How does a small protein grip a surface where greasy side chains sit among charged ones? It has to cover the hydrophobic patches while leaving nearby charges with a partner or with access to water. That is the problem posed by the Clp R domain of the ATP-dependent Clp protease ATP-binding subunit ClpA homolog from Pyropia yezoensis.

The target sequence: FERFTEKAIKVIMLAQEEARRLGHNFVGTEQILLGLVGEGTGIAAQVLKSMNVNLKDARVEVEKIIGRGSGFVAVEIPFTPRAKRVLELSLEEARQLGHNYIGTEHLLMGLVREGEGVAARVLENLAVDVSSIRAEVIQMLGE

The starting design, a 78-residue minibinder with three helices: SERELTEEAVARLSALLAVLSAGGGAVTPKSMEELRRDYGPLSLAEYDRIFYESYSPEAREALEAFNRALRAYKRALQ

The predicted pose of the binder on its target:
């Protein structure tokens, strides 16, 4: 059985913070992406940094696509169906690598594998070579 | 205590994922275009009806437990 790392939990916390910052009451793939960039220290952050993704530019792209919400911040912020799928795919990625943990690298690979949400659009708009992300993660893991 | 709060948040996220996966992934992910077309910037009431109502009662309880653990973890970081 697989277990989320502390850095992966921080990514989800930051995703909620990003949703609140824009006044949205859901955690979508775009918020998870902002959390991955904003966490700053894990393998996912390092991969995204190597591809010139920074939080400022990612935030601008997210806001362009989804706009700002009402400004009201809900106490309970559920995951969208597509964000739920990212979490499920992250578990699959950890299993495929033989890992008993789900780290930021698995969240990133799950997000890339999902491939159709707002996060995928943001990465495309930032000219990220999405096809190389998995290989970069594997290289940083030393596998 | 910070370690304990981290372990609780990890346990609750894992439990939430298990509940959501046991529901068979019944909610079909919408494309980016469908989401923007269908929901745009959502009011809180619209959000609650569309997304939260698609959660089973068990999934809602697991989400609430995770969010309580996450708020406690966030407070401990400050």

Every structure and binding outcome here is computed rather than measured. Each mutant is made from the best design so far, called the baseline, and compared with it.

What happens with N to R at position 67 and L to V at position 70, both in helix 3?

Result: The mutant ranks worse. In the baseline, binder N67 hydrogen-bonds to target Q16 and E76, while binder L70 rests against target I12, M13 and Q16. The mutant cannot be placed reliably on the target, so its contacts are unknown.

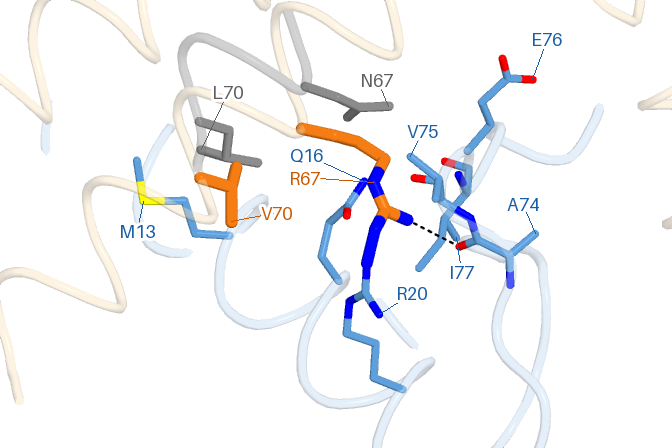
N to R at position 67 and L to V at position 70, with old side chains in gray, new ones in orange, and target residues including M13, Q16 and E76 in blue. The close-ups each come from a single predicted structure, whose polar contacts are dashed; the text goes by what most predictions agree on, which may be fewer bonds.

What does D to G at position 48 do in helix 2?

Result: Predicted affinity rises sharply, and this becomes the baseline. The aspartate has no stable partner, and the glycine only grazes target N25, F26 and P78. Nearby, binder L44 gains contact with target F26, and binder Y52 with target E76. Removing the side chain may let the helix settle closer.

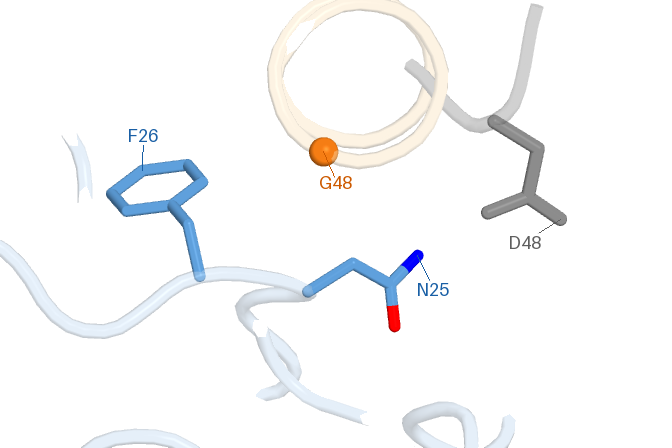
D to G at position 48 beside target N25 and F26, with the old binder overlaid on the new pose.

How about V to Y at position 10 with G to L at position 48?

Result: The calculation strongly disfavors the pair. Binder V10, in helix 1, normally nestles against target R3, F4 and I9. Both mutations add bulk close to the target, so crowding is plausible, but there is no dependable model of the complex to confirm it.

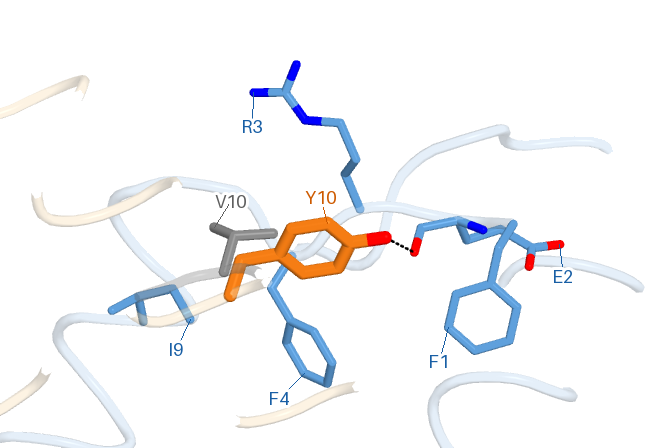
V to Y at position 10, near target R3, F4 and I9.

What comes of L to F at position 20 and K to L at position 74?

Result: Predicted affinity falls steeply. Binder F20 keeps the contact with target K84 and also reaches F79. Binder L74 still touches target M13 but cannot make the lysine's salt bridge to target E17. Either that loss or the shifted packing along helix 1 could be responsible.

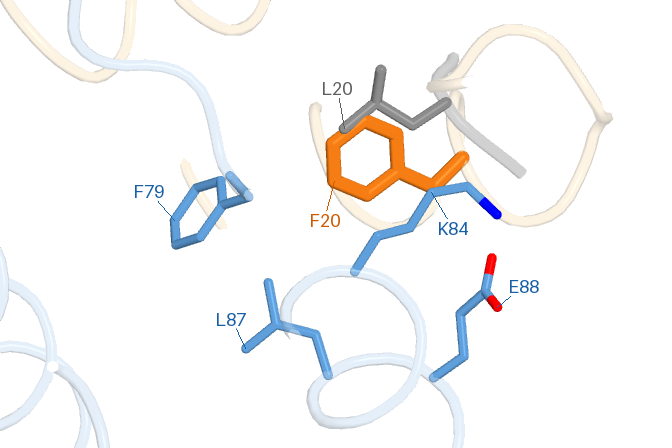
L to F at position 20, near target F79, K84, L87 and E88.

Where do S to N at position 21 and L to Y at position 63 lead?

Result: This mutant ranks far worse. Binder residue 21 switches its hydrogen bond from target E88 to K84. In helix 3, the tyrosine keeps the leucine's partners, adds target F79, and hydrogen-bonds to target Q16 and the I77 backbone. These richer contacts do not explain the drop.

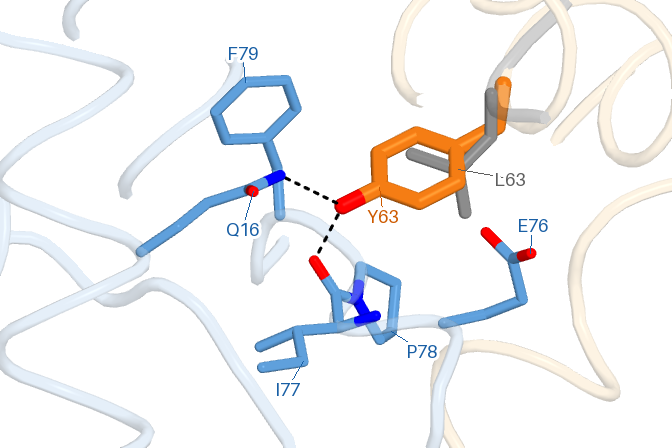
L to Y at position 63, with target Q16 and E76 through F79.

What about G to H at position 48 with Y to V at position 55?

Result: The predicted effect is strongly negative. Binder Y55, in a loop, lies against target P78 and hydrogen-bonds to the F79 backbone. Valine lacks both ring and hydroxyl, while histidine puts bulk back at 48. No reliable binding arrangement emerges, and either mutation could be the cause.

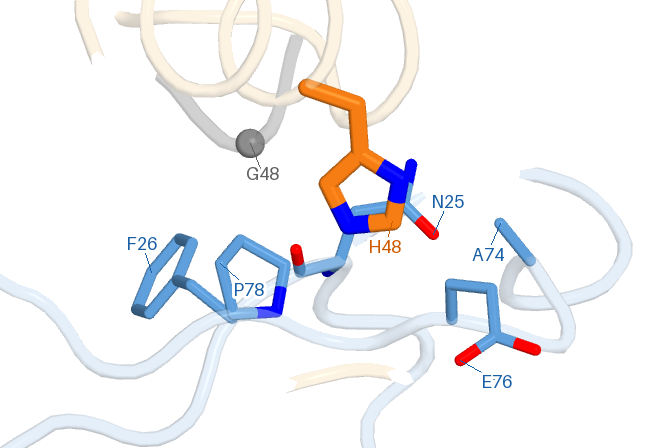
G to H at position 48 near target N25, F26 and P78, with the mutant overlaid on the baseline's pose.

How does L to Y at position 17, in helix 1, fare?

Result: The mutant is predicted to bind much more weakly. The tyrosine keeps the leucine's contact with target L87 and extends to E88, while binder S21 loses its hydrogen bond to that glutamate. The larger ring may disturb its neighbor's polar pairing.

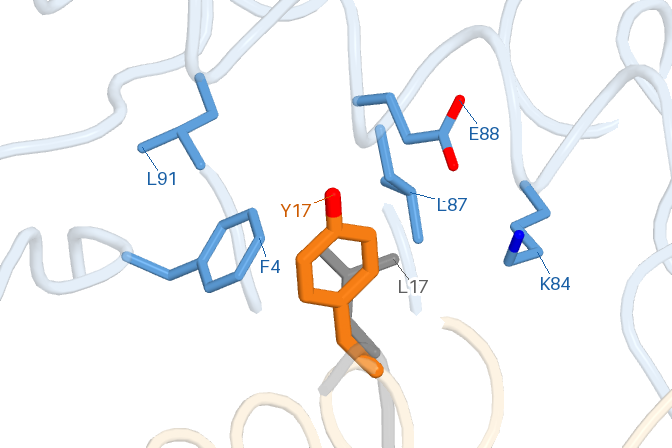
L to Y at position 17, near target F4, L87 and E88.

What follows from L to P at position 44 and G to S at position 48?

Result: Predicted affinity falls a long way. Binder L44 touches target H24, F26, R68 and G69, whereas proline reaches only G69 and S70. Binder S48 adds a hydrogen bond to the target's N25 backbone. Lost leucine packing, proline's rigid backbone or a side chain at 48 could each contribute.

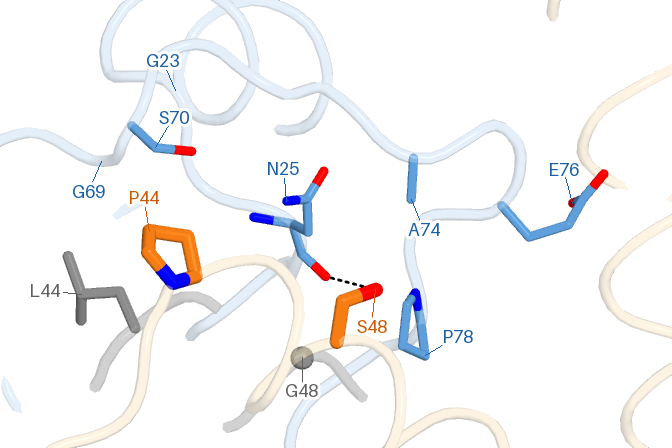
L to P at position 44 and G to S at position 48, near target N25, G69 and S70.

How do L to V at position 17 and L to M at position 63 compare with the baseline?

Result: The pair is disfavored by the calculation. Binder V17 keeps target L87 and adds F4, but binder M63 retains only P78 from the target's E76 to P78 stretch. The hydrogen bond from binder S21 to target E88 disappears again, which may add to the cost.

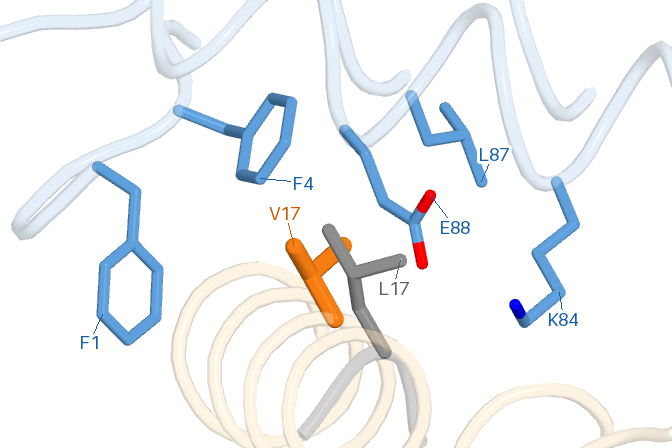
L to V at position 17, near target F4, L87 and E88.

What is the effect of T to L at position 6 and V to S at position 10?

Result: Predicted affinity rises, and both mutations join the baseline. Binder L6 keeps target E6 and adds hydrophobic contact with I9. Binder S10 still touches target I9, trading the valine's packing against target R3 and F4 for a hydrogen bond to the F4 backbone. Farther off, binder D38 gains a salt bridge to target R82. Neither mutation can be credited alone.

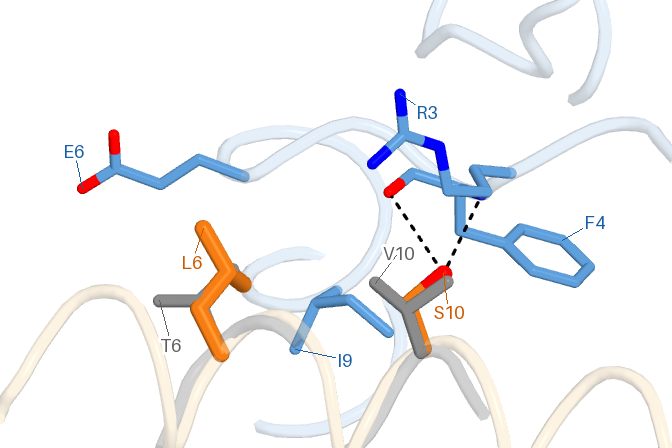
T to L at position 6 and V to S at position 10, with target R3, F4, E6 and I9.

What about F to I at position 51 with E to T at position 64?

Result: The mutant ranks better and becomes the baseline. In helix 2, binder I51 meets the same target residues as the ring did: F26, P78, T80 and P81. In helix 3, binder T64 only brushes target E76, which the glutamate pressed against. Relief of charge repulsion is a reasonable guess, though the isoleucine may also fit better.

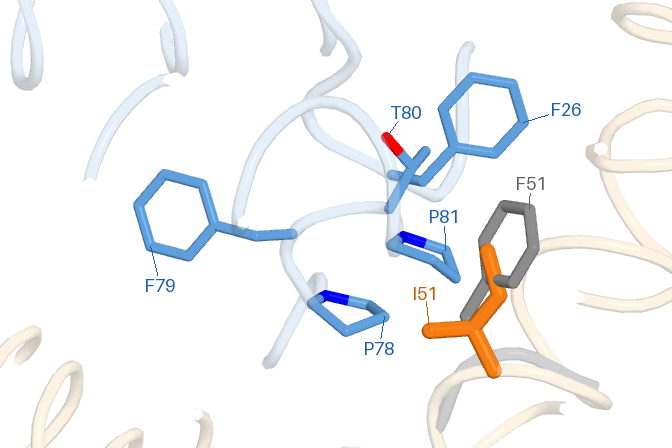
F to I at position 51, with target F26 and P78 through P81.

What does L to P at position 20 do?

Result: It is heavily disfavored by the calculation. The leucine's contact with target K84 nearly vanishes, and binder S21 loses its hydrogen bond to target E88. Proline lacks the backbone NH that helices rely on, so it probably distorts this end of helix 1.

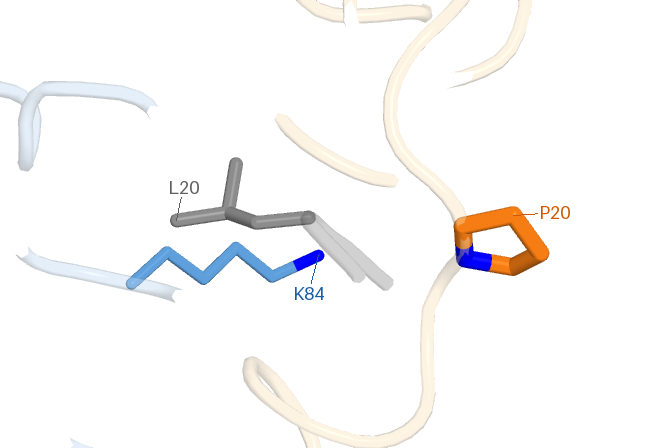
L to P at position 20 beside target K84, with the old binder overlaid on the new pose.

How do L to S at position 16 and E to Y at position 34 fare?

Result: The mutant is predicted to bind far more weakly. Serine loses the leucine's hydrophobic contact with target F79. In the binder's loop, Y34 still touches target R82 but gives up the glutamate's salt bridges to R82 and R85. Both losses look costly, and their shares cannot be separated.

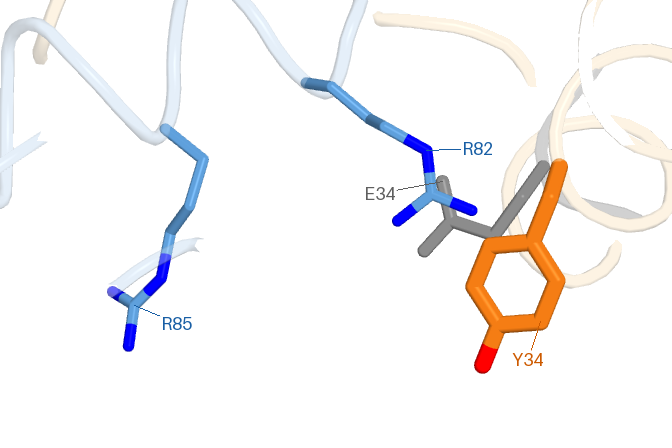
E to Y at position 34, with target R82 and R85.

What happens with S to P at position 10 and L to I at position 17?

Result: Predicted affinity falls. Proline touches target R3, F4 and I9 but lacks the serine's hydrogen bond, and binder L6 loses its contacts. Binder I17 keeps target L87 while exchanging E88 for F4. A disturbed helix 1 is one possible explanation.

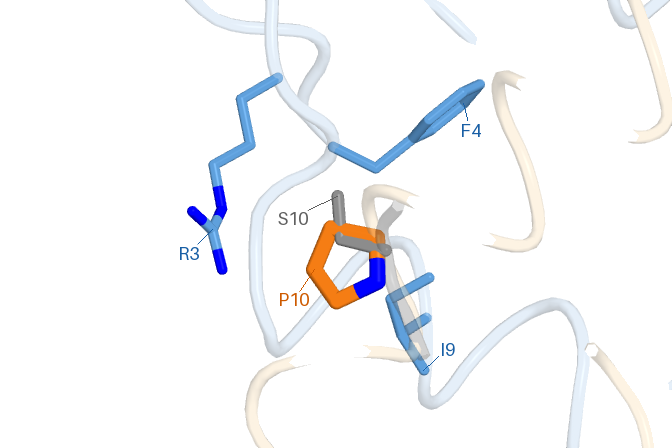
S to P at position 10, with target R3, F4 and I9.

Where does Y to L at position 39, in the loop before helix 2, land?

Result: It ranks worse. The tyrosine touches target F26, E30, I66, T80 and V118 and hydrogen-bonds to E30. Leucine holds on to none of them, suggesting that this spot suits a long aromatic side chain with a polar tip.

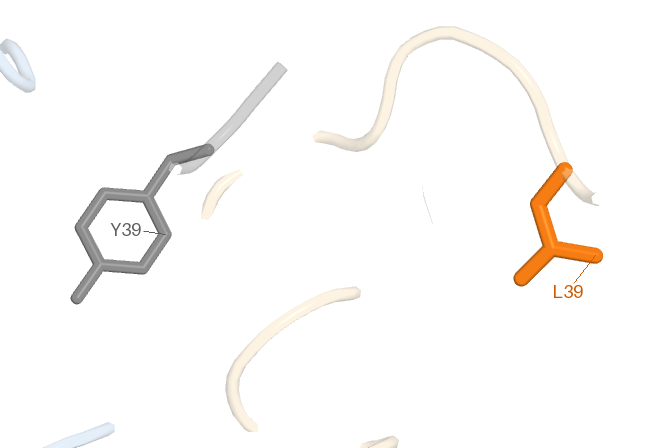
Y to L at position 39, with the old binder overlaid on the new pose.

What does K to T at position 74 do?

Result: Predicted affinity is essentially unchanged, and the baseline stays. Threonine keeps the contact with target M13 but loses the salt bridge to E17. That bridge seems dispensable, which hints, without proving it, that the earlier mutant with binder F20 and L74 suffers for another reason.

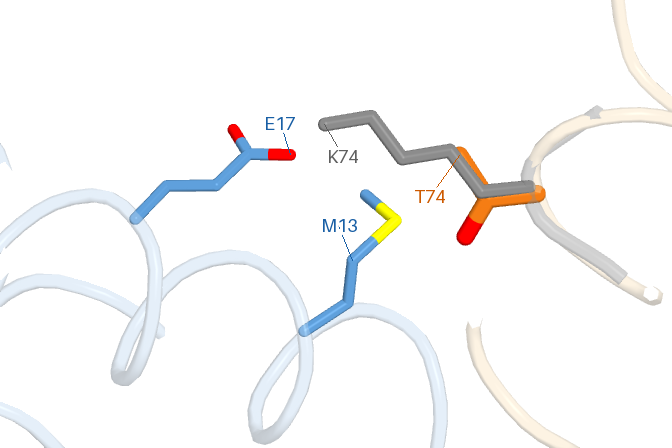
K to T at position 74, with target M13 and E17.

The best design overall ranks far better than the start and has a confidently predicted interface. It carries T to L at position 6, V to S at position 10, D to G at position 48, F to I at position 51 and E to T at position 64.

Its sequence: SERELLEEASARLSALLAVLSAGGGAVTPKSMEELRRDYGPLSLAEYGRIIYESYSPEAREALTAFNRALRAYKRALQ

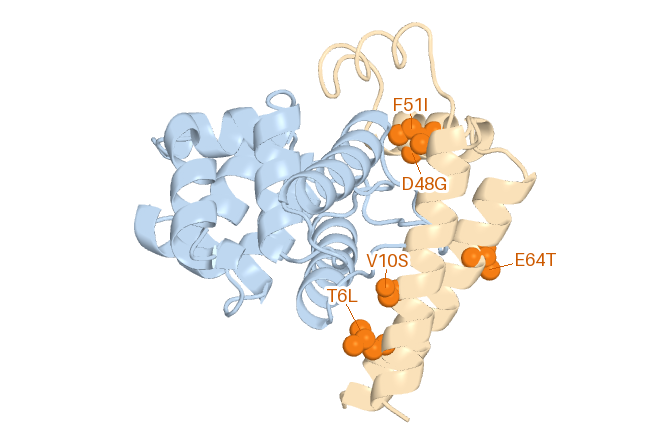
The whole final complex, with the target in pale blue, the binder in pale orange and side chains that differ from the start as orange spheres.

So what does this target want? The predictions favor a hydrophobic face on helix 1, with binder leucines 13, 16, 17 and 20 covering target F4, F79, L87 and K84. Leucine at 6 and serine at 10 are favored together near target I9 and F4. On helix 2, the clearest preference is for glycine at 48, with binder L44 and I51 against target F26. That isoleucine is favored in combination with a neutral threonine at 64, near target E76.

Around this core, the best-ranked model keeps polar pairings: binder S21 with target E88, binder E34 and D38 with target R82, binder Y39 with target E30, binder Y55 with the target's F79 backbone, and binder N67 with target Q16 and E76. The charge at binder position 74 appears optional. Single mutations argue against aspartate at 48, tyrosine at 17, proline at 20 and leucine at 39. Less decisively, the predictions for paired mutations discourage other helical prolines, other side chains at 48, and aromatic rings at 10, 20, 34 or 63, even where they add contacts.